# Designing a minibinder against KorC

The target is the bacterial transcriptional regulator KorC.

Target sequence: MEERAPYRVQRDEAYVRAENLLPYPAWVPPDASQVRGVMAKAGLEPRTLAEFVGVSRKEVNRWTTGQAVITYACWVILCQRAAVGYLDRWD

Starting binder sequence: SLLKKKKGLSPEEIEELEEEEEDMRDNIKALLKELAAALGLKSRKDLSLSDISAEDFERIIRETFAFYSSFSREVIIEMFMEIINQ

Backbone model:
Amino acid sequence: MEERAPYRVQRDEAYVRAENLLPYPAWVPPDASQVRGVMAKAGLEPRTLAEFVGVSRKEVNRWTTGQAVITYACWVILCQRAAVGYLDRWD
Amino acid sequence: SLLKKKKGLSPEEIEELEEEEEDMRDNIKALLKELAAALGLKSRKDLSLSDISAEDFERIIRETFAFYSSFSREVIIEMFMEIINQ
């Protein structure tokens, strides 16, 4: 019998804060160290994250070095891959 | 060293590796800037090797390798030392 694993992960990770996981109107963007930590949890490097979300490696490196803020959409996708936050939240 | 890594590569492969190398360098600089700030220093350039605990050194090398696995730990350590000694 195949058990459906819950995709919903609701927990505070050591390297993200609750406000980083809010819906967009109240979202507080992560800093570079938080982006790197969630990437490490997801097993993603700048190259593979860039391929996955359709941006350049240079843009990802701007996120991981603090030169640019990760976009909300890319952050949500990254968190889903890392099993951080609400993966199956319908709203 | 980095020169050995480039041996036998096409011009296109060398350019790609050099771009990744520069990205890795920027990432190490960002980690050192954050460490310097955590230690109350104005700039990563105020860090000396003696300011960096073994734990922080190992973390920086490990995190860098996890992101830039095209480079060996030896190459990453060489780049780290180049940056800290600037």
């Amino acid at each position: 019998m195949e058990e459906r694993a819950p995709y919903r992960v609701q927990r505070d990770e050591a390297y993200v804060r609750a406000e980083n996981l809010l819906p967009y109107p109240a979202w507080v963007p992560p800093d570079a160290s938080q982006v790197r930590g969630v990437m490490a949890k997801a097993g993603l490097e700048p190259r593979t994250l860039a391929e996955f979300v359709g941006v350049s490696r240079k843009e990802v490196n701007r996120w991981t070095t603090g030169q640019a803020v990760i976009t909300y959409a890319c952050w949500v996708i990254l968190c889903q891959r890392a099993a951080v936050g609400y993966l199956d939240r319908w709203d | 060293s980095l020169l050995k890594k480039k041996k036998g590569l096409s011009p296109e492969e060398i350019e790609e590796l050099e771009e990744e190398e520069e990205d890795m360098r920027d990432n190490i600089k960002a980690l050192l800037k954050e460490l310097a700030a955590a230690l109350g220093l104005k700039s990563r350039k105020d860090l000396s090797l003696s300011d960096i605990s073994a734990e922080d050194f190992e973390r920086i090398i490990r995190e860098t390798f996890a992101f830039y696995s095209s480079f060996s730990r030896e190459v990453i350590i060489e780049m780290f030392m180049e940056i800290i000694n600037q």

All structures and binding changes here are a model's predictions, not measurements.

## Helix 2 and the target's charged patch

Problem: How does E20→Q affect the binder compared with the reference, the best design so far, which for now is the starting sequence?

Solution: It probably underperforms the reference. Binder E20, on helix 2, lies near the like-charged target E45, so neutralizing it might seem helpful. Yet Q20 only grazes target R57. With target R47 also nearby, a negative charge here may gain more from the arginines than it loses to the glutamate.

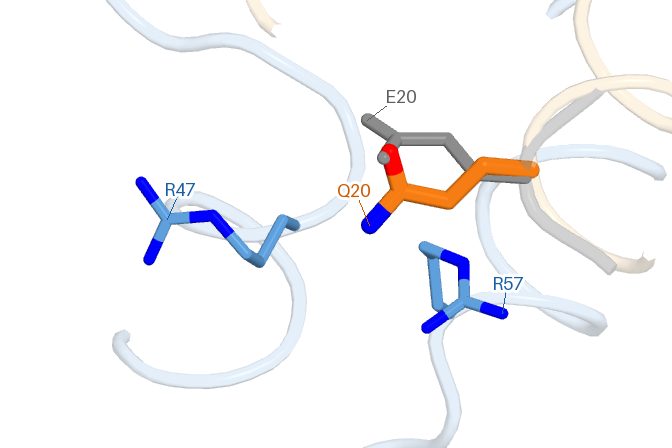
E20→Q near target R47 and R57, with the old side chain gray, the new one orange and target residues blue. The close-ups each come from a single predicted structure, whose polar contacts are dashed; some don't hold up in repeat predictions, and the text doesn't count them.

Problem: Say we engineer E16→K/E20→R/A30→N into the binder. Gain, loss, or no real change in binding?

Solution: A large predicted loss. All three sites are on helix 2. In the reference, E16 forms a salt bridge with target R57, and A30 rests against target T65. The mutant cannot be placed reliably on the target. Positive charges facing arginines are a plausible cause, although N30 may contribute too.

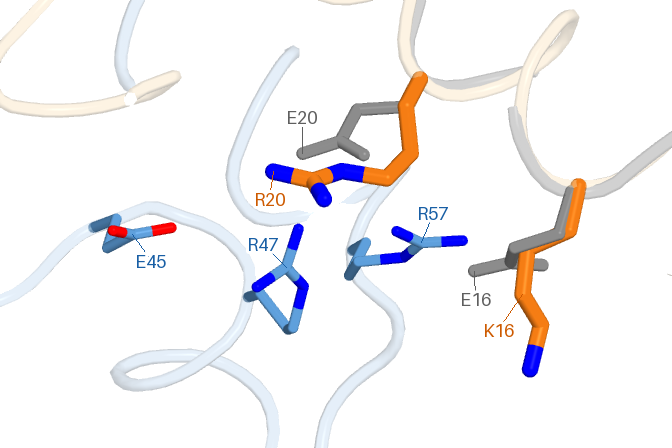
E20→R and E16→K, overlaid on the reference pose, with target E45, R47 and R57.

## The surface around target R36

Problem: Does the N27→L/A30→E/F67→V mutant outperform the reference at binding?

Solution: No, it is predicted to do far worse, with no dependable bound structure. Leucine cannot reproduce the hydrogen bond from binder N27 to target T64. Glutamate brings bulk and charge where A30 meets target T65. On helix 3, valine may be too short to reach target R36, M39 and P46 as F67 does. Any of these could be responsible.

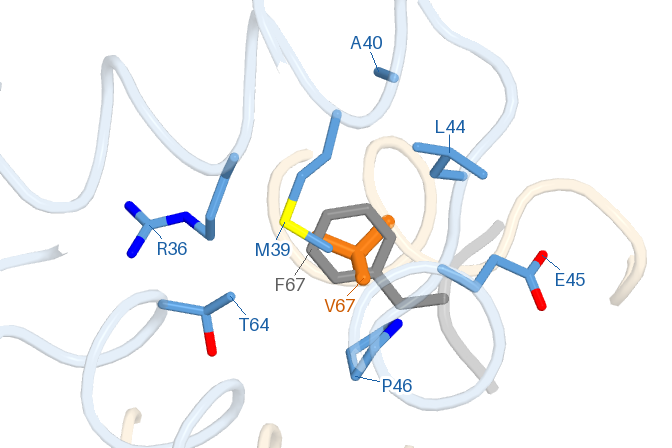
F67→V among target R36, M39, P46 and their neighbours.

Problem: How does L31→P compare with the reference?

Solution: It probably underperforms by a wide margin, and its position on the target becomes uncertain. Binder L31 only brushes target R36, so little direct contact is at stake. Proline, however, lacks the backbone NH that a helix needs, and it likely distorts helix 2.

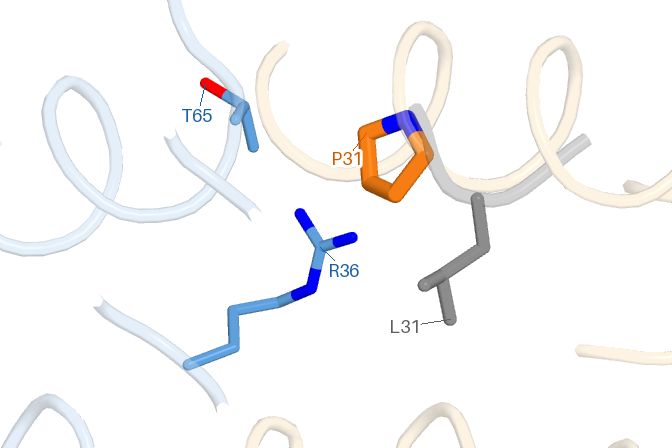
L31→P near target R36 and T65.

Problem: Say we introduce F67→Y. Gain, loss, or no real change?

Solution: A large loss in modelled binding, leaving no trustworthy complex. Binder F67 nestles against target M39, P46 and R36, whose long side chain offers a nonpolar stem. Tyrosine adds only a hydroxyl, which suggests that this site lacks either the room or a hydrogen-bond partner for it.

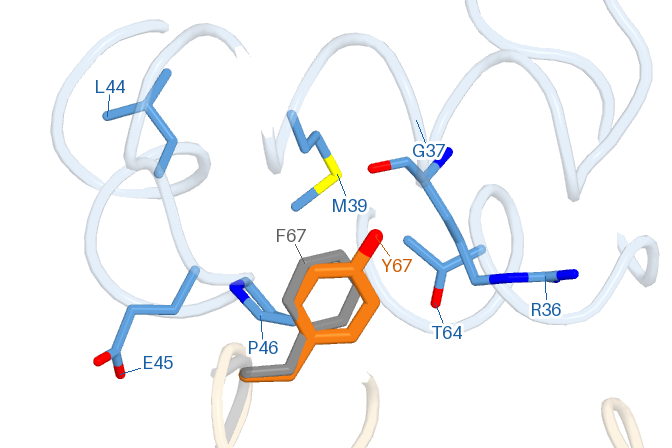
F67→Y, overlaid on the reference pose, with target R36, M39, P46 and nearby residues.

Problem: Does the L31→Y mutant bind better than the reference?

Solution: No, it is expected to bind much worse, and no clear binding arrangement emerges. The faint contact between binder L31 and target R36 does not explain so large a drop. A broad, rigid ring may crowd either the interface or the binder's own helices.

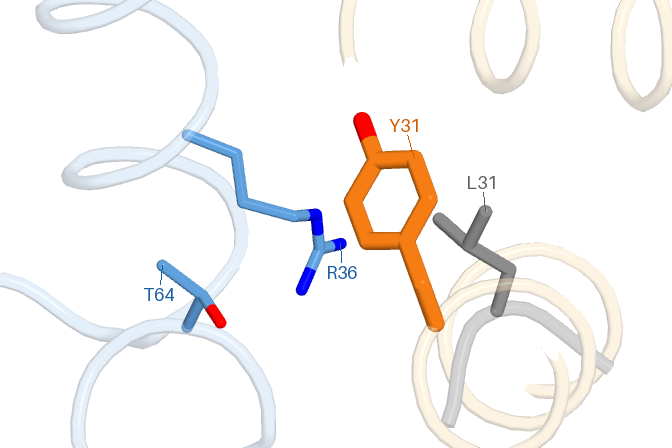
L31→Y, overlaid on the reference pose, with target R36 and T64.

## The acidic stretch of helix 2

Problem: What does E20→L do relative to the reference?

Solution: It probably falls far behind, with no reliable fit to the target. Like glutamine, leucine removes the like-charge pairing with target E45, and again this does not help. A nonpolar side chain seems an even poorer partner for the charged surroundings of target R47 and R57.

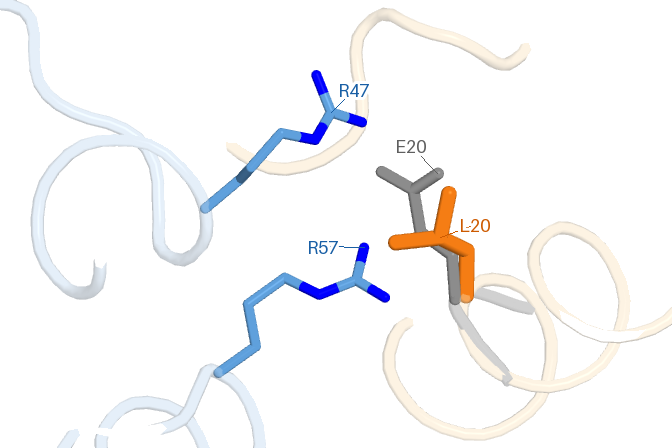
E20→L, overlaid on the reference pose, with target R47 and R57.

Problem: Suppose we make E19→K. Gain, loss, or no real change?

Solution: A large computed loss, with the binder's placement unresolved. Binder E19 makes only glancing contact with target R57 and K58, but charges act at a distance. Lysine probably turns attraction to these positive residues into repulsion.

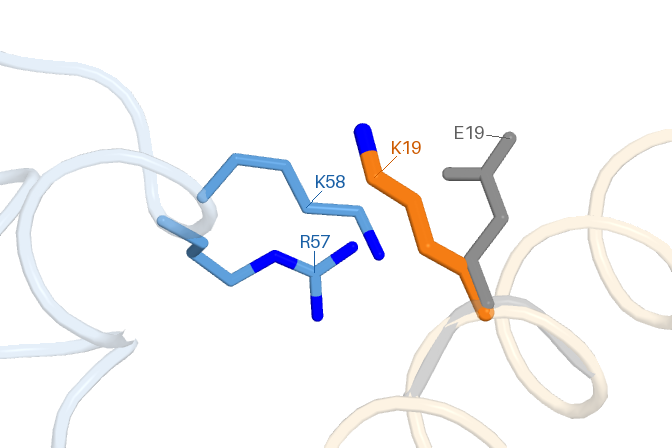
E19→K, overlaid on the reference pose, with target R57 and K58.

Problem: Does the E20→D/L31→M/R62→K mutant outperform the reference?

Solution: Yes, it is predicted to outperform, and it becomes the reference with all three mutations. Where binder E20 sat near target E45, the shorter D20 forms salt bridges with target R47 and R57. M31 skims target R36 as leucine did, and position 62, on helix 3, has no lasting target contact before or after. Binder D26 and N27 gain hydrogen bonds to target N61, while binder Y68 loses its bond to that residue. D20 is the most visible improvement, but the mutations arrive together, so none can take the credit alone.

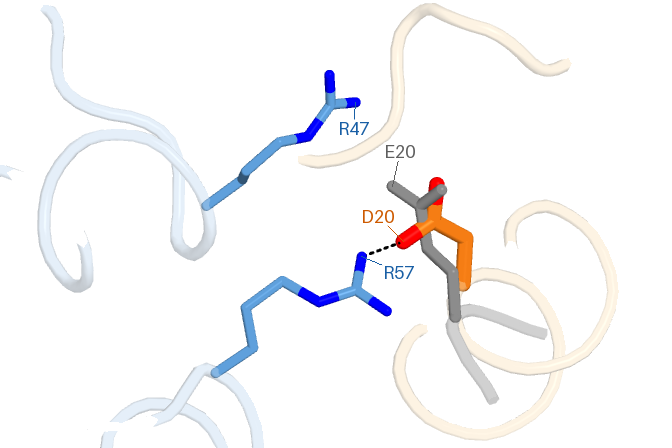
E20→D with target R47 and R57.

## Polar contacts along helix 2

Problem: How does E16→Y/E34→K/Y68→P fare against the reference?

Solution: It probably fares far worse and yields no convincing complex. Tyrosine gives up the salt bridge between binder E16 and target R57. Lysine reverses the charge with which E34 pairs with target R36. In the loop after helix 3, proline removes the ring that Y68 lays against target P46 and restricts the backbone. Their separate costs are unknown.

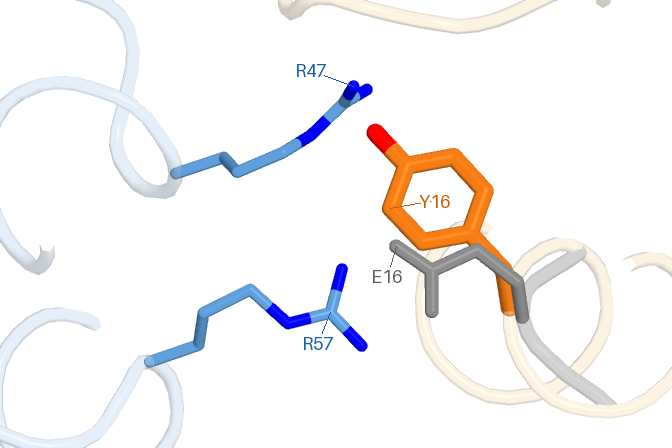
E16→Y, overlaid on the reference pose, with target R47 and R57.

Problem: Say we engineer D26→L into the binder. Gain, loss, or no real change?

Solution: A large predicted loss, and the docking becomes uncertain. Binder D26, in the middle of helix 2, hydrogen-bonds to target N61. Leucine is similarly branched but has no polar side-chain atoms, so the result suggests that this spot needs hydrogen bonding more than extra nonpolar surface.

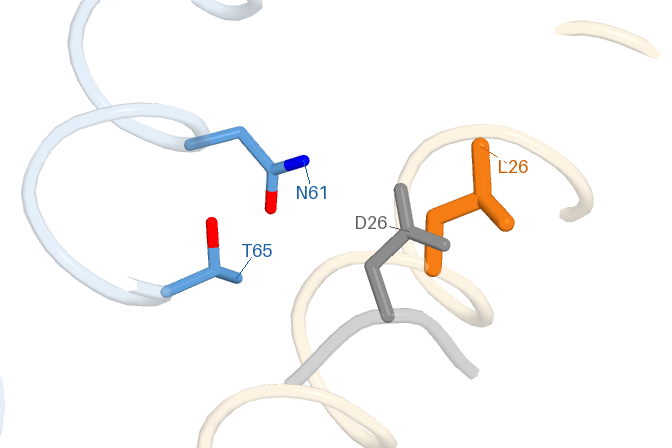
D26→L, overlaid on the reference pose, with target N61 and T65.

Problem: Does the E34→F/K62→A/F67→Y mutant beat the reference?

Solution: No, it is expected to underperform severely, with no well-defined bound position. Phenylalanine cannot keep the salt bridge from binder E34 to target R36, while K62 has no steady contact to lose. F67→Y, facing target R36, M39 and P46, is already very costly alone in the starting design, so this mutant says little about the other two mutations.

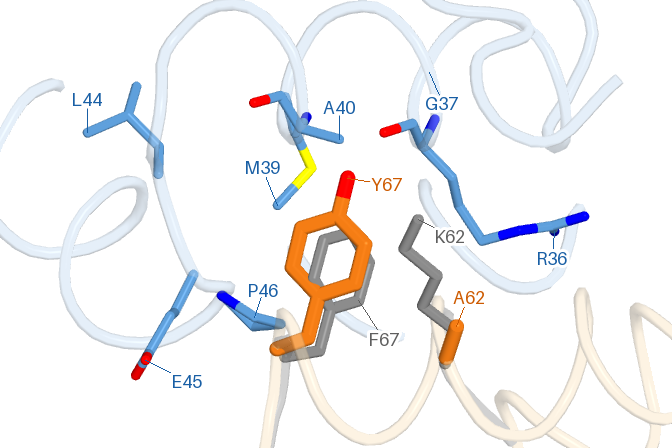
F67→Y and K62→A, overlaid on the reference pose, with target R36, M39, P46 and their neighbours.

Problem: How does E16→K compare with the reference?

Solution: It probably underperforms badly, and its bound structure is unreliable. Binder E16 forms a salt bridge with target R57, which lysine would be expected to repel. This time the mutation stands alone, making it a stronger suspect in the earlier E16→K/E20→R/A30→N mutant.

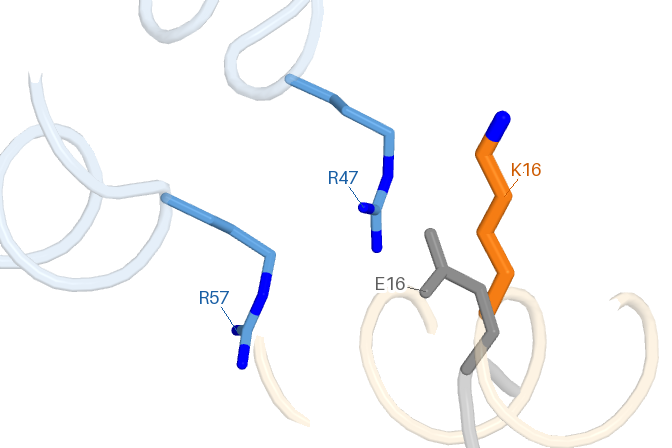
E16→K with target R47 and R57.

## Helix 3 and the neighbouring face of helix 2

Problem: Say we substitute F67→L. Gain, loss, or no real change?

Solution: A predicted gain, so the reference now carries L67 too. Leucine lies against target R36, M39 and P46, just as phenylalanine does. The new contacts appear around it: binder M31 now presses on target R36, binder E63 forms a salt bridge with that same arginine, and binder A66 settles against target A40. A smaller nonpolar side chain may let the helices sit closer, which also fits the poor showing of the larger tyrosine.

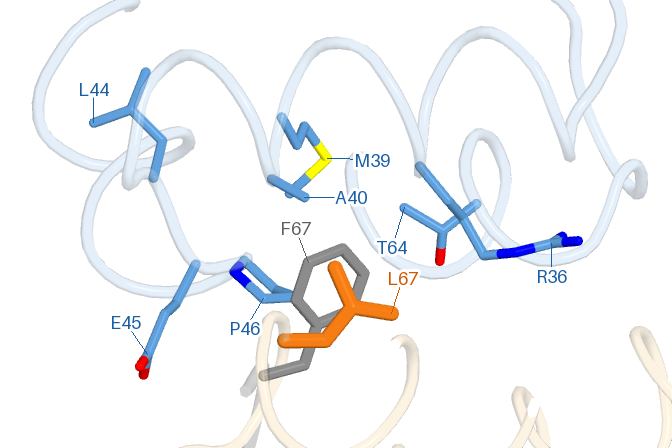
F67→L among target R36, M39, A40, P46 and nearby residues.

Problem: Does the K33→S mutant outperform the reference?

Solution: No, they are predicted to perform about alike, and the reference keeps K33. This helix 2 position makes no persistent target contact as either lysine or serine, which likely explains why its charge and length matter so little.

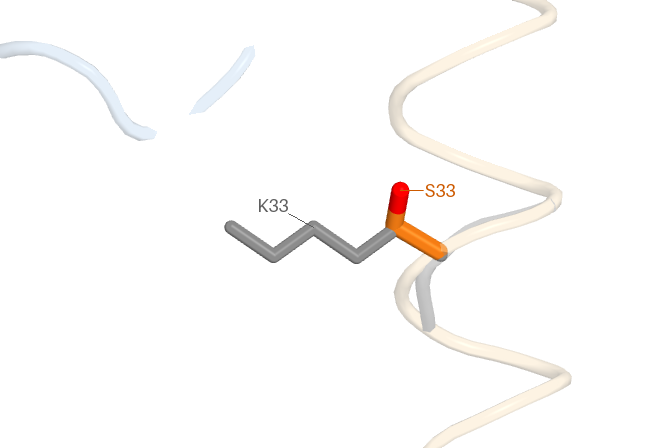
K33→S, with no target residue close enough to be drawn.

Problem: How does D26→Q/E63→I/Y68→F affect the binder compared with the reference?

Solution: It probably underperforms by a long way, with no credible placement on the target. Glutamine is polar, but its extra length may spoil the hydrogen bond that binder D26 makes to target N61. Isoleucine cannot form the E63 salt bridge with target R36. Phenylalanine keeps the ring that Y68 rests on target P46 and drops only the hydroxyl. The mutant does not separate these effects.

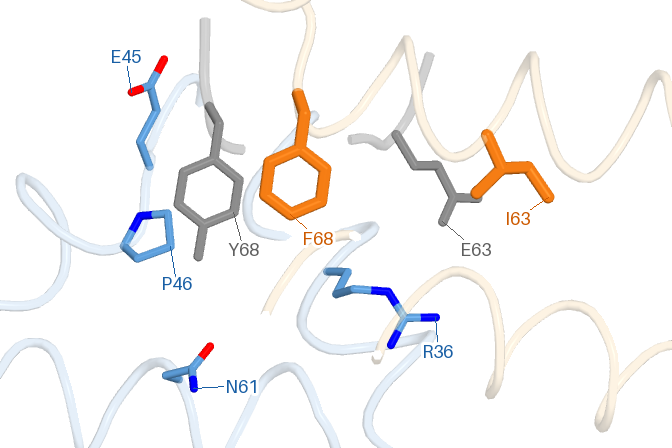
Y68→F and E63→I, overlaid on the reference pose, with target R36, E45, P46 and N61.

Problem: Suppose we make E19→A/D20→E/M31→I. Gain, loss, or no real change?

Solution: A large modelled loss, without a dependable complex. By now binder E19 both leans on target R57 and forms a salt bridge with it, and alanine is too short and uncharged to replace it. Position 20 returns to glutamate, which in the starting design lacks the D20 salt bridges to target R47 and R57. The branched isoleucine may fit target R36 less well than flexible M31. Each is a plausible contributor.

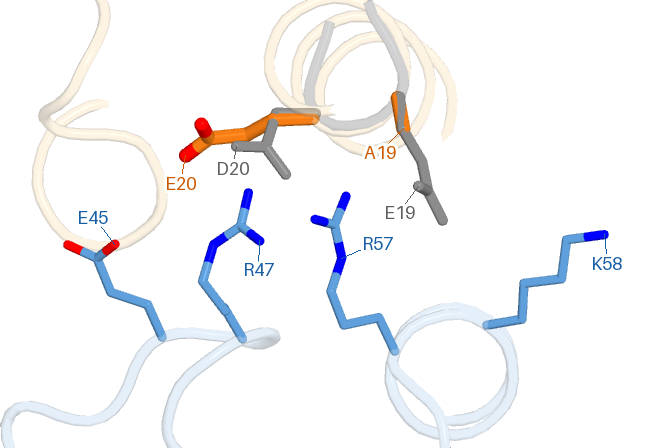
D20→E and E19→A, overlaid on the reference pose, with target E45, R47, R57 and K58.

Problem: Does the K5→Q/D26→Q/E63→I mutant bind better than the reference?

Solution: No, it is predicted to bind far worse, and how it would dock is unclear. Binder K5, on helix 1, has no stable target contact. Suspicion therefore falls on the mutations shared with D26→Q/E63→I/Y68→F, which alter the partners of target N61 and R36.

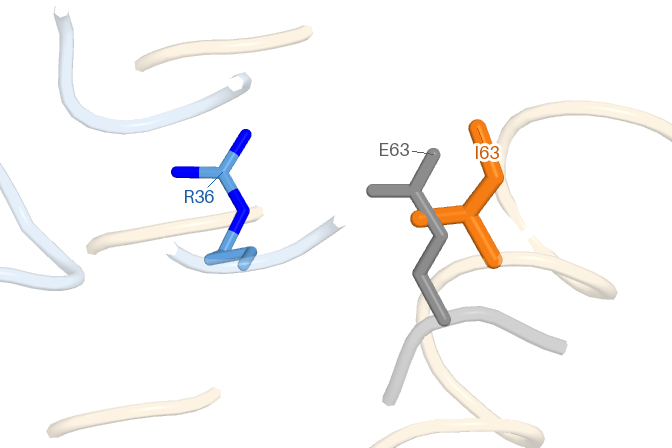
E63→I, overlaid on the reference pose, with target R36.

Problem: How does E63→I compare with the reference?

Solution: It probably underperforms by a wide margin, again leaving no reliable bound structure. Isoleucine removes the charge that pairs binder E63 with target R36, so that salt bridge appears important. This mutation could by itself account for both triple mutants containing it, which leaves the effects of K5→Q, D26→Q and Y68→F unknown.

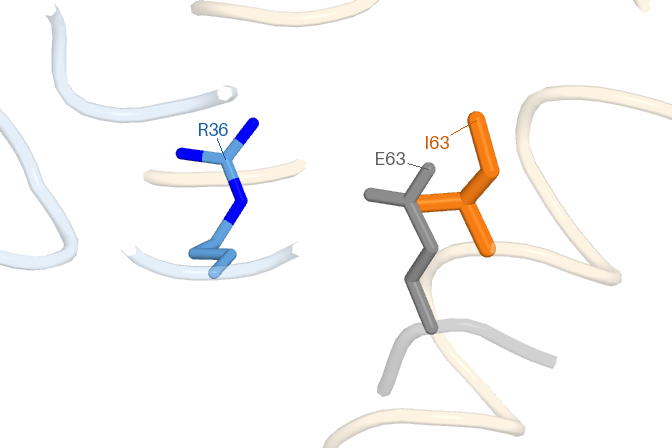
E63→I, overlaid on the reference pose, with target R36.

## What KorC wants from a binder

The best design overall carries E20→D/L31→M/R62→K/F67→L. It is predicted to bind far better than the starting design, and its modelled interface is confident.

Final binder sequence: SLLKKKKGLSPEEIEELEEDEEDMRDNIKAMLKELAAALGLKSRKDLSLSDISAEDFERIIKETFALYSSFSREVIIEMFMEIINQ

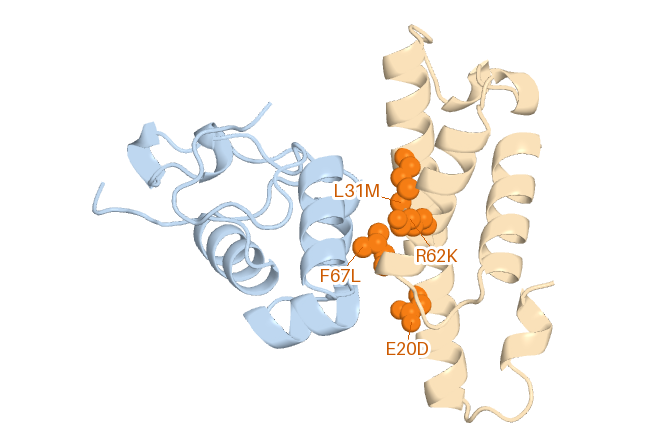
The whole final complex, with the target pale blue, the binder pale orange and the side chains that differ from the start as orange spheres.

The predictions favor an acidic stretch of helix 2 facing the target's arginines. Binder E19, D20 and D23 form salt bridges with target R57, and D20 also reaches R47. Lysine at binder position 16 or 19 is strongly disfavored, although E16 is not among the final contacts. At position 20, glutamine and leucine both do worse than glutamate, and the best design has aspartate.

Further along, they favor short polar side chains. Binder D26 and N27 hydrogen-bond to target N61, N27 also bonds to T64, and the small A30 lies against T65. Leucine at position 26 is best avoided.

Around target R36, they favor both charge and packing: binder E34 and E63 supply salt bridges, while M31 and L67 supply nonpolar contact. L67 also meets target M39 and P46, and leucine is preferred there over phenylalanine, with tyrosine much worse. Binder A66 on target A40, Y68 on P46 and S69 hydrogen-bonded to E45 complete the interface, though none is tested alone. Position 33 tolerates serine, but the predictions argue against proline or tyrosine at position 31 and against trading the acid at position 63 for isoleucine.